# An antibody Fv against a bacterial FeoA-like domain

The starting design is an antibody Fv that sits against the strands and adjoining loops of a bacterial ferrous iron transporter FeoA-like domain-containing protein.

Target: MKRGLLPLTMVVPGKEVILVSITGGRGLRVRLTDMGLSEGMKLKVIHSHRRGPCIILVGGTRLILGYGMAQKILVRETITSGEDQQ

Starting design: VH: EVQLVESGGGLVQPGGSLRLSCAASGFTFSSVSMNWVRQAPGKGLEWVSWIYYGGSDKYYADSVKGRFTISRDNAKNSLSLQMNSLRDEDTAVYYCAREQEERIYGFIDVWGQGTTVTVSS VL: DIQMTQSPSSVSASVGDRVTITCRASQGIQKFLAWYQQKPGKAPKFLIYAADRRNSGVPSRFSGSGSGTDFTLTISSLQPEDFATYYCLQTLSFPYTFGGGTKVEIK

The two are predicted to dock like this:
Amino acid sequence: MKRGLLPLTMVVPGKEVILVSITGGRGLRVRLTDMGLSEGMKLKVIHSHRRGPCIILVGGTRLILGYGMAQKILVRETITSGEDQQ
Amino acid sequence: EVQLVESGGGLVQPGGSLRLSCAASGFTFSSVSMNWVRQAPGKGLEWVSWIYYGGSDKYYADSVKGRFTISRDNAKNSLSLQMNSLRDEDTAVYYCAREQEERIYGFIDVWGQGTTVTVSS
Amino acid sequence: DIQMTQSPSSVSASVGDRVTITCRASQGIQKFLAWYQQKPGKAPKFLIYAADRRNSGVPSRFSGSGSGTDFTLTISSLQPEDFATYYCLQTLSFPYTFGGGTKVEIK
Repeated sequence: MKRGLLPLTMVVPGKEVILVSITGGRGLRVRLTDMGLSEGMKLKVIHSHRRGPCIILVGGTRLILGYGMAQKILVRETITSGEDQQ
Repeated sequence: EVQLVESGGGLVQPGGSLRLSCAASGFTFSSVSMNWVRQAPGKGLEWVSWIYYGGSDKYYADSVKGRFTISRDNAKNSLSLQMNSLRDEDTAVYYCAREQEERIYGFIDVWGQGTTVTVSS
Repeated sequence: DIQMTQSPSSVSASVGDRVTITCRASQGIQKFLAWYQQKPGKAPKFLIYAADRRNSGVPSRFSGSGSGTDFTLTISSLQPEDFATYYCLQTLSFPYTFGGGTKVEIK
């Protein structure tokens, strides 16, 4: 069930991820959709606070997700080009 | 003491190229995102470009997309702006600018003194 | 893109006056708004982030307020060193955008 998936709160900042699913009720899914998030989207975590808000970039806009909300967003990391980018 | 020092400005003809550099000191350069901001003579401030602290993401103003490339070398504490296909409207003072984040809010907190680019035939 | 409309474009004022400068965003930017002061021939100077939080060393006569679309910078008692041009900047969404500036001039 959770193969290759992790909560958004566990993503190392700087990683690009794909939103796979939202665990939680329909109300949460509606709120996240209204913020512009949907399954299959690529998004970038730019900052993540331990037990605090998670800041992501989606299409050049910062979205601020509270810890509880971010925990319920399951993502998969994309293939990276390895890594020390200059 | 935090410092940003721009260089590489000069006079160039339309269609030409120029590379700006910014030397950073007094802080951990690799932990902060960086910006270029420009100001045409007698005009207001215009944001030009941004680069993430790890170098992985970049954004540009529409007026410079496809012509300008922002880059950074975290080992050398340097930020660069490669400017190609220059136009008269690119004439400006170019500022290197450090971005800080407090909680969730990003903002520019430190500016260099600027380097002047003049595009004139 | 988010447009920042800054007003007035200029104001003439005397030392001791209260000066109010506004920025209006074309869409909500929460509190992703900063203020800058610029004197001729100099780089901008950072004053306020998050709409209302002063940078260290900025005099308390400078205050910011607002959230969403409407933002205000107030100088409660203008001093000689405050004659400058002021800019707002939104940083919620790329491209980042400055307001057009407000020039505060001596009357």

Numbering is sequential along each chain. Binder residues are marked heavy or light, and all others belong to the target. Every structure and every effect on binding described here is a computational prediction, not a measurement.

Heavy CDR-H2 lies against Gly14, Lys44 and Ile46, while CDR-H3 reaches His47 and the nonpolar patch of Pro53, Ile55 and Ile64. Light CDR-L3 pairs backbone to backbone with Gly60 and Arg62, and Arg62 also meets heavy Glu99, light Phe32 and light Tyr96. This is the first working design, and each variant is built on the working design of the moment and compared with it.

## Heavy Glu101Met

Heavy Glu101 rests against His47. With methionine here, predicted binding goes down. The new side chain still meets His47, but light Phe32 loses its packing against Arg62, which may account for the decline.

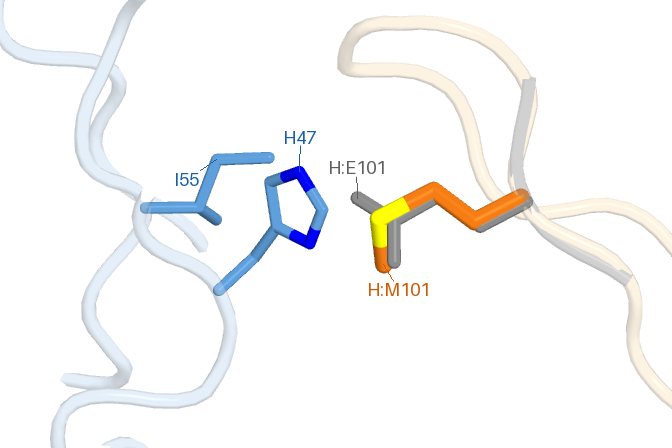
Heavy Glu101Met beside His47 and Ile55, with the old side chain gray, the new one orange and target residues blue. Here and below, any dashes link polar atoms that lie close in one sampled model; the discussion ignores those that don't recur across predictions.

## Heavy Asp57Glu and Glu101Arg

Heavy Asp57 forms a salt bridge with Lys44, and heavy Glu101 touches His47. With glutamate and arginine in their respective places, the binder's predicted hold loosens. The complex cannot be modelled reliably, so contacts offer no explanation and neither change can be singled out.

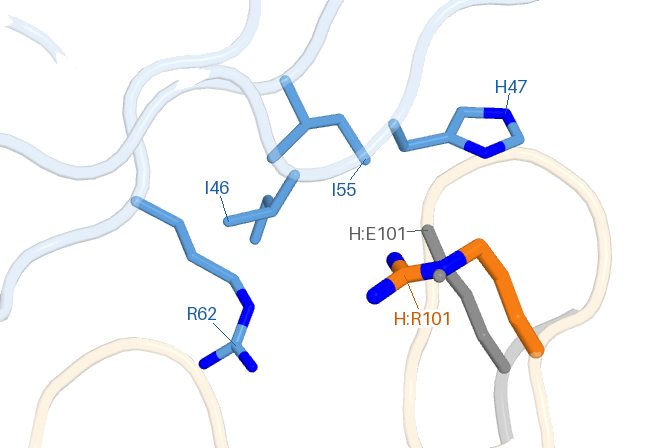
Heavy Glu101Arg with Ile46, His47, Ile55 and Arg62.

## Heavy Trp50Tyr

Heavy Trp50 grazes Leu57 and Arg62. Tyrosine yields a binder expected to grip less firmly than the working design. It brushes only Arg62, while heavy Tyr59 now meets Leu57. The larger tryptophan ring may better support the neighbouring loops.

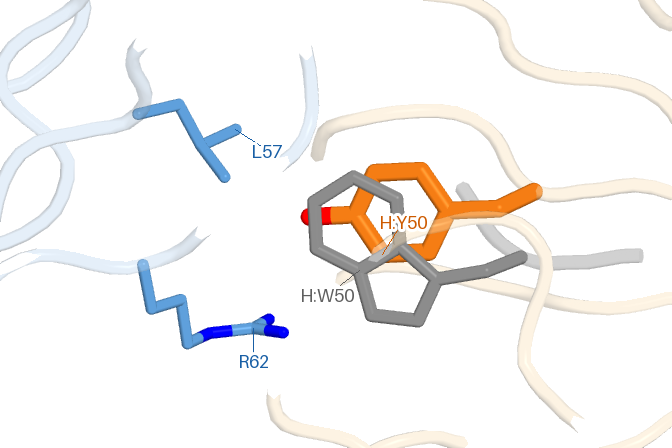
Heavy Trp50Tyr with Leu57 and Arg62.

## Heavy Gly54Glu

Heavy Gly54 makes no persistent contact with the target. After the change to glutamate, the modelled interface is plausibly as stable as before. Glutamate finds no partner either, and the change is not kept.

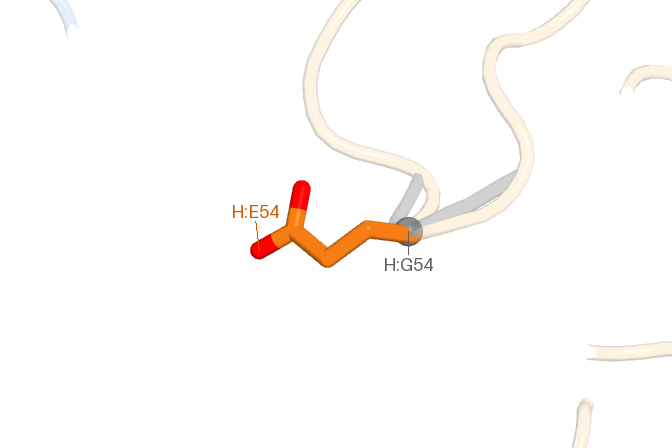
Heavy Gly54Glu, with no target residue near enough to draw.

## Heavy Glu99Asp

Heavy Glu99 forms a salt bridge with Arg62. When it is shortened to aspartate, predicted binding stays about level. Aspartate scarcely reaches Arg62, but heavy Glu101 takes over the bridge and touches Ile46, which probably compensates. The working design keeps heavy Glu99.

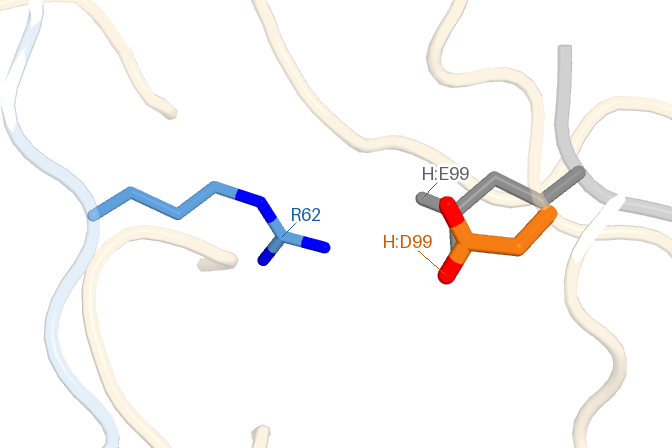
Heavy Glu99Asp beside Arg62.

## Heavy Ile104Leu and Gly106Asn

Heavy Ile104 covers Pro53, Ile55 and Ile64, whereas heavy Gly106 has no lasting contact. With leucine and asparagine respectively, the predicted hold tightens, and this variant becomes the working design.

Leucine covers the same patch, and asparagine lies against Arg62. Heavy Glu101 gains contact with Ile55 and light Leu92 with Thr61, though heavy Arg103 loses its backbone hydrogen bond to His49. Fuller packing is a likely reason, but the two changes cannot be credited separately.

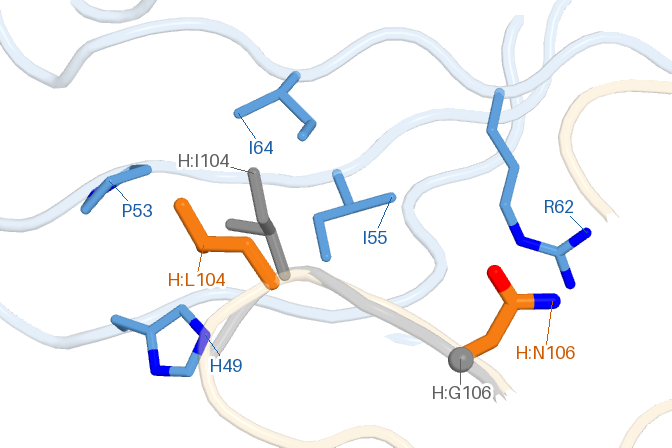
Heavy Ile104Leu and Gly106Asn with His49, Pro53, Ile55, Arg62 and Ile64.

## Heavy Glu101Met alongside Leu104 and Asn106

Heavy Glu101 now touches both His47 and Ile55. Methionine yields a binder predicted to grip more firmly, and it is carried forward. It keeps both contacts, although heavy Tyr52 loses packing against Lys44.

The same change was unfavourable in the starting design. The altered loop perhaps holds this position against Ile55, where a nonpolar side chain suits better than a carboxylate.

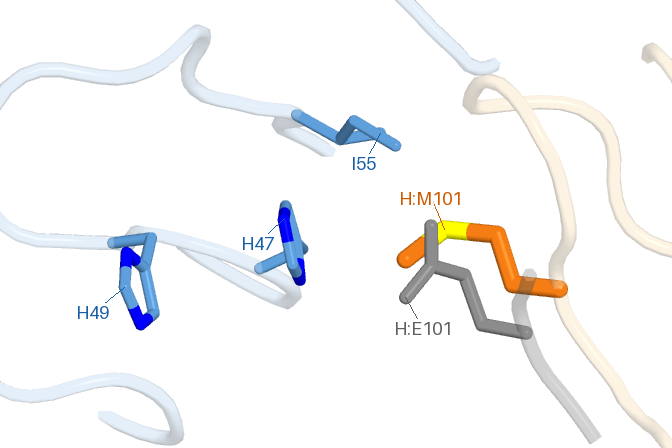
Heavy Glu101Met with His47, His49 and Ile55.

## Heavy Leu104Pro

Heavy Leu104 spans Pro53, Ile55 and Ile64. After the change to proline, the modelled interface is plausibly less stable. Contact with Pro53 disappears and light Phe32 parts from Arg62, though heavy Arg103 reaches His47. Proline probably covers too little of the patch and may constrain the loop.

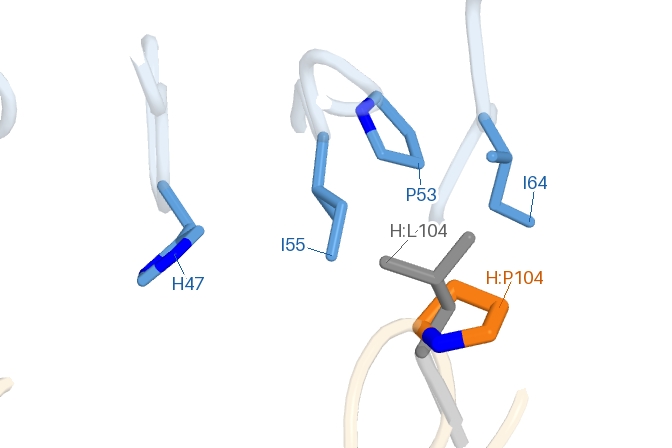
Heavy Leu104Pro with His47, Pro53, Ile55 and Ile64.

## Light Gln30Ile

Light Gln30, in CDR-L1, has no regular partner on the target. With isoleucine here, computed binding falls. Isoleucine has no partner either, so the contacts leave this result unexplained.

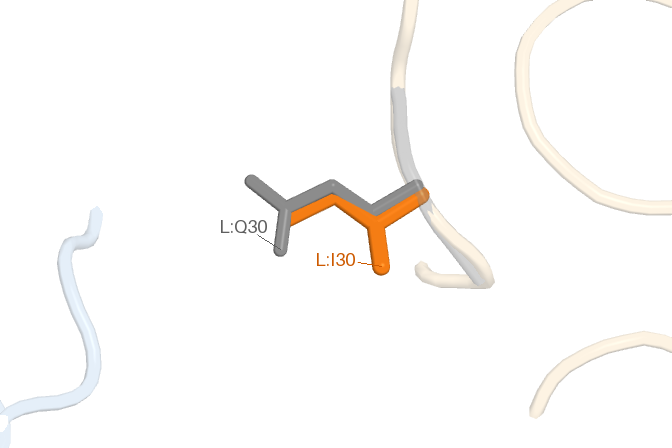
Light Gln30Ile, with no target residue close enough to show.

## Heavy Tyr53Gln and Asn106Asp

Heavy Tyr53 skims Pro13 and Ile46, and heavy Asn106 lies against Arg62. With glutamine and aspartate respectively, the modelled hold loosens. Aspartate adds a salt bridge to Arg62, but glutamine makes no lasting contact and heavy Met101 loses Ile55. The lost packing may outweigh the new charge pair, and either change could be responsible.

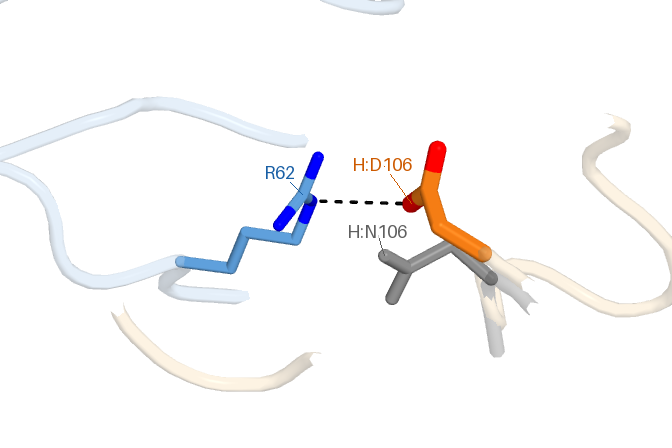
Heavy Asn106Asp beside Arg62.

## Heavy Asn106Glu

Here heavy Asn106, packed against Arg62, changes alone. Glutamate yields a binder expected to grip less firmly. It keeps the packing and adds a salt bridge, and light Phe94 also meets Arg62. Since heavy Glu99 already pairs with that arginine, another acid may cost more in desolvation and repulsion than it returns.

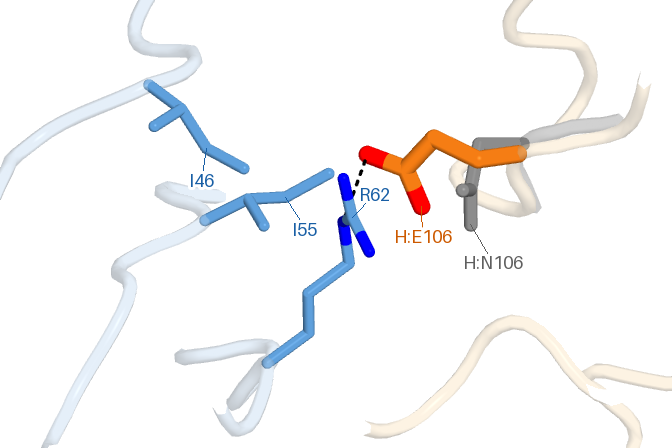
Heavy Asn106Glu with Ile46, Ile55 and Arg62.

## Heavy Ser56Lys

Heavy Ser56 hydrogen-bonds to Lys44. With lysine in its place, the computed interface is plausibly as stable as before. Lysine instead lies against Glu83 and Asp84, with a backbone hydrogen bond to the latter. The exchange appears roughly even, and serine stays.

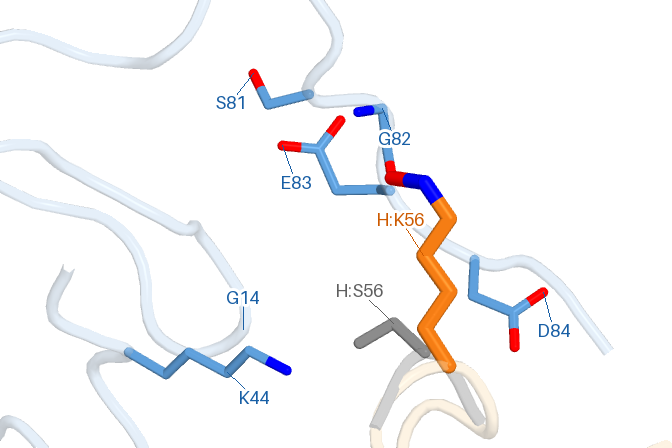
Heavy Ser56Lys with Gly14, Lys44 and the stretch from Ser81 to Asp84.

## Light Phe94Tyr

Light Phe94 rests on Leu57 and Gly60 and pairs with the Gly60 backbone. When it becomes tyrosine, predicted binding goes down. Those contacts persist, and a hydrogen bond to Arg62 appears. The bond may not repay the cost of taking the added hydroxyl out of water.

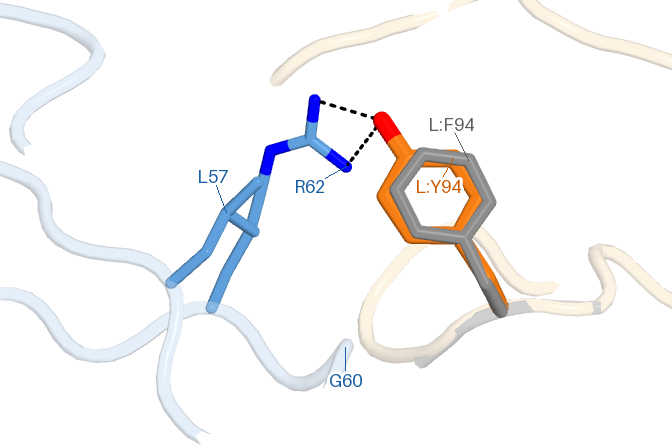
Light Phe94Tyr with Leu57, Gly60 and Arg62.

## Heavy Asp57Thr and light Asp52Ser

Heavy Asp57 packs and pairs its charge with Lys44, while light Asp52 has no consistent contact. With threonine and serine respectively, the predicted hold is essentially unchanged, and neither is kept. Threonine touches Lys44 without a salt bridge, and serine finds no partner. Nearby packing shifts as well, but the result suggests that this bridge is dispensable.

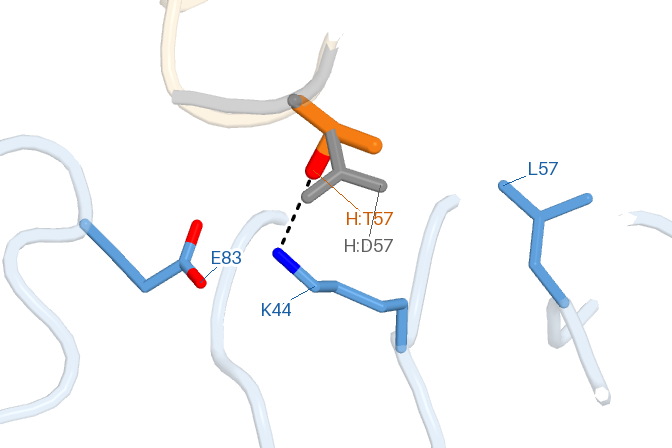
Heavy Asp57Thr with Lys44, Leu57 and Glu83.

## Heavy Leu104Val and light Ser93Gln

Heavy Leu104 covers the nonpolar patch, and light Ser93 touches and hydrogen-bonds to Thr61. Valine and glutamine in their places yield a binder predicted to grip less firmly. Both keep their partners, but light Phe32 loses Arg62 and light Leu92 loses Thr61. Either change may disturb how the light chain sits.

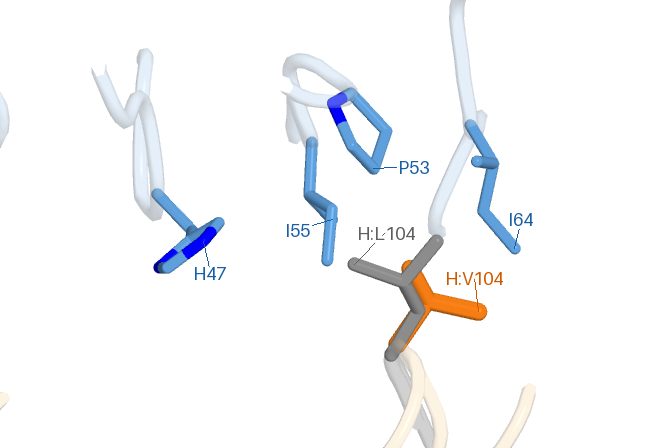
Heavy Leu104Val with His47, Pro53, Ile55 and Ile64.

## Heavy Gly54Leu and Asp57Trp

In the working design, heavy Gly54 just brushes Glu83 and Asp84, and heavy Asp57 bridges to Lys44. After the changes to leucine and tryptophan, the modelled interface is plausibly more stable, and both are carried forward.

Tryptophan spreads across Gly14, Lys15, Lys44, Val45 and Ile46, and heavy Tyr59 gains a hydrogen bond to Lys44. Leucine only grazes Pro13 and Gly14. Broader packing over these strands probably outweighs the lost salt bridge, although no variant separates the two changes.

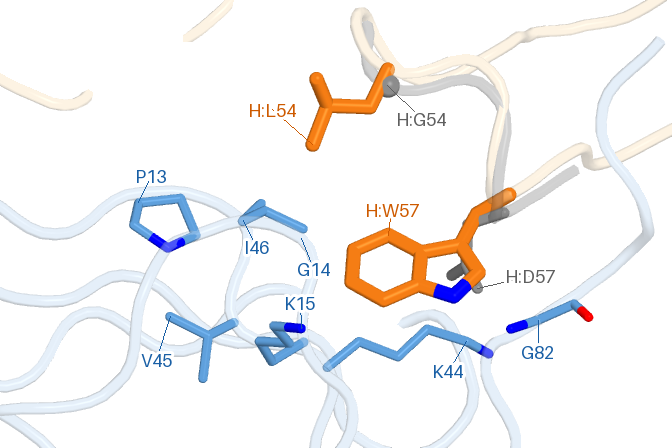
Heavy Asp57Trp and Gly54Leu with Pro13 to Lys15, Lys44 to Ile46, and Gly82.

## Heavy Tyr52Phe

Heavy Tyr52 lies against Gly14 and Ile46 and hydrogen-bonds to their backbones. With phenylalanine, computed binding stays about level. The ring keeps its packing without those bonds, while light Tyr96 loses packing against Arg62. The ring seems to matter more than the hydroxyl, and tyrosine is retained.

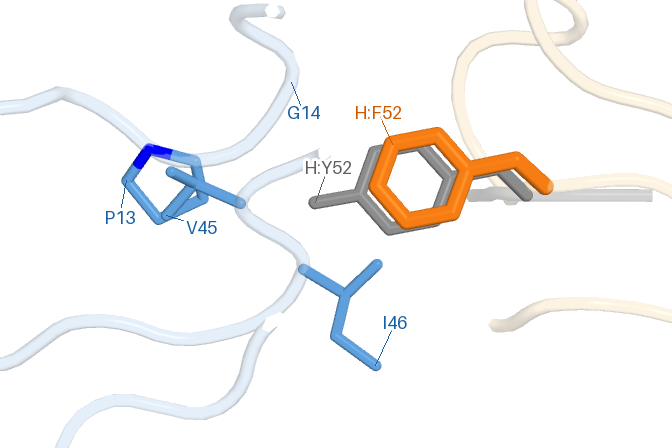
Heavy Tyr52Phe with Pro13, Gly14, Val45 and Ile46.

## The resulting design

The best design carries heavy Gly54Leu, Asp57Trp, Glu101Met, Ile104Leu and Gly106Asn, with the light chain unchanged. Its interface is modelled with confidence, and its predicted binding is far better than that of the starting design.

Final design: VH: EVQLVESGGGLVQPGGSLRLSCAASGFTFSSVSMNWVRQAPGKGLEWVSWIYYLGSWKYYADSVKGRFTISRDNAKNSLSLQMNSLRDEDTAVYYCAREQMERLYNFIDVWGQGTTVTVSS VL: DIQMTQSPSSVSASVGDRVTITCRASQGIQKFLAWYQQKPGKAPKFLIYAADRRNSGVPSRFSGSGSGTDFTLTISSLQPEDFATYYCLQTLSFPYTFGGGTKVEIK

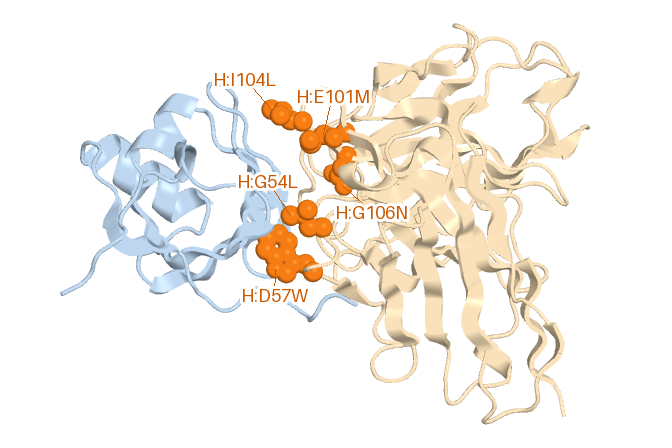
The whole final complex, with the target pale blue, the binder pale orange and side chains that differ from the start as orange spheres.

## What this target wants from a binder

The predictions favour broad packing around a well-enclosed Arg62. That arginine takes a salt bridge from heavy Glu99 and is surrounded by neutral residues: heavy Asn106 and light Phe32, Thr91, Leu92 and Tyr96. Light Ser93 and Phe94 hold the adjoining Gly60 and Thr61.

Over Gly14 and Lys44 to Ile46, the favoured design places aromatic rings at heavy 52 and 57, the latter introduced together with heavy Leu54. Over His47 and the nonpolar patch, it places leucine at heavy 104 and methionine at heavy 101, which helps only in the variant that already has heavy Leu104 and Asn106.

The predictions disfavour an extra acid at heavy 106, a hydroxyl on light Phe94, a smaller ring at heavy 50, isoleucine at light 30, and proline or possibly valine at heavy 104. On this surface, an added salt bridge or hydrogen bond is not by itself a sign of stronger predicted binding.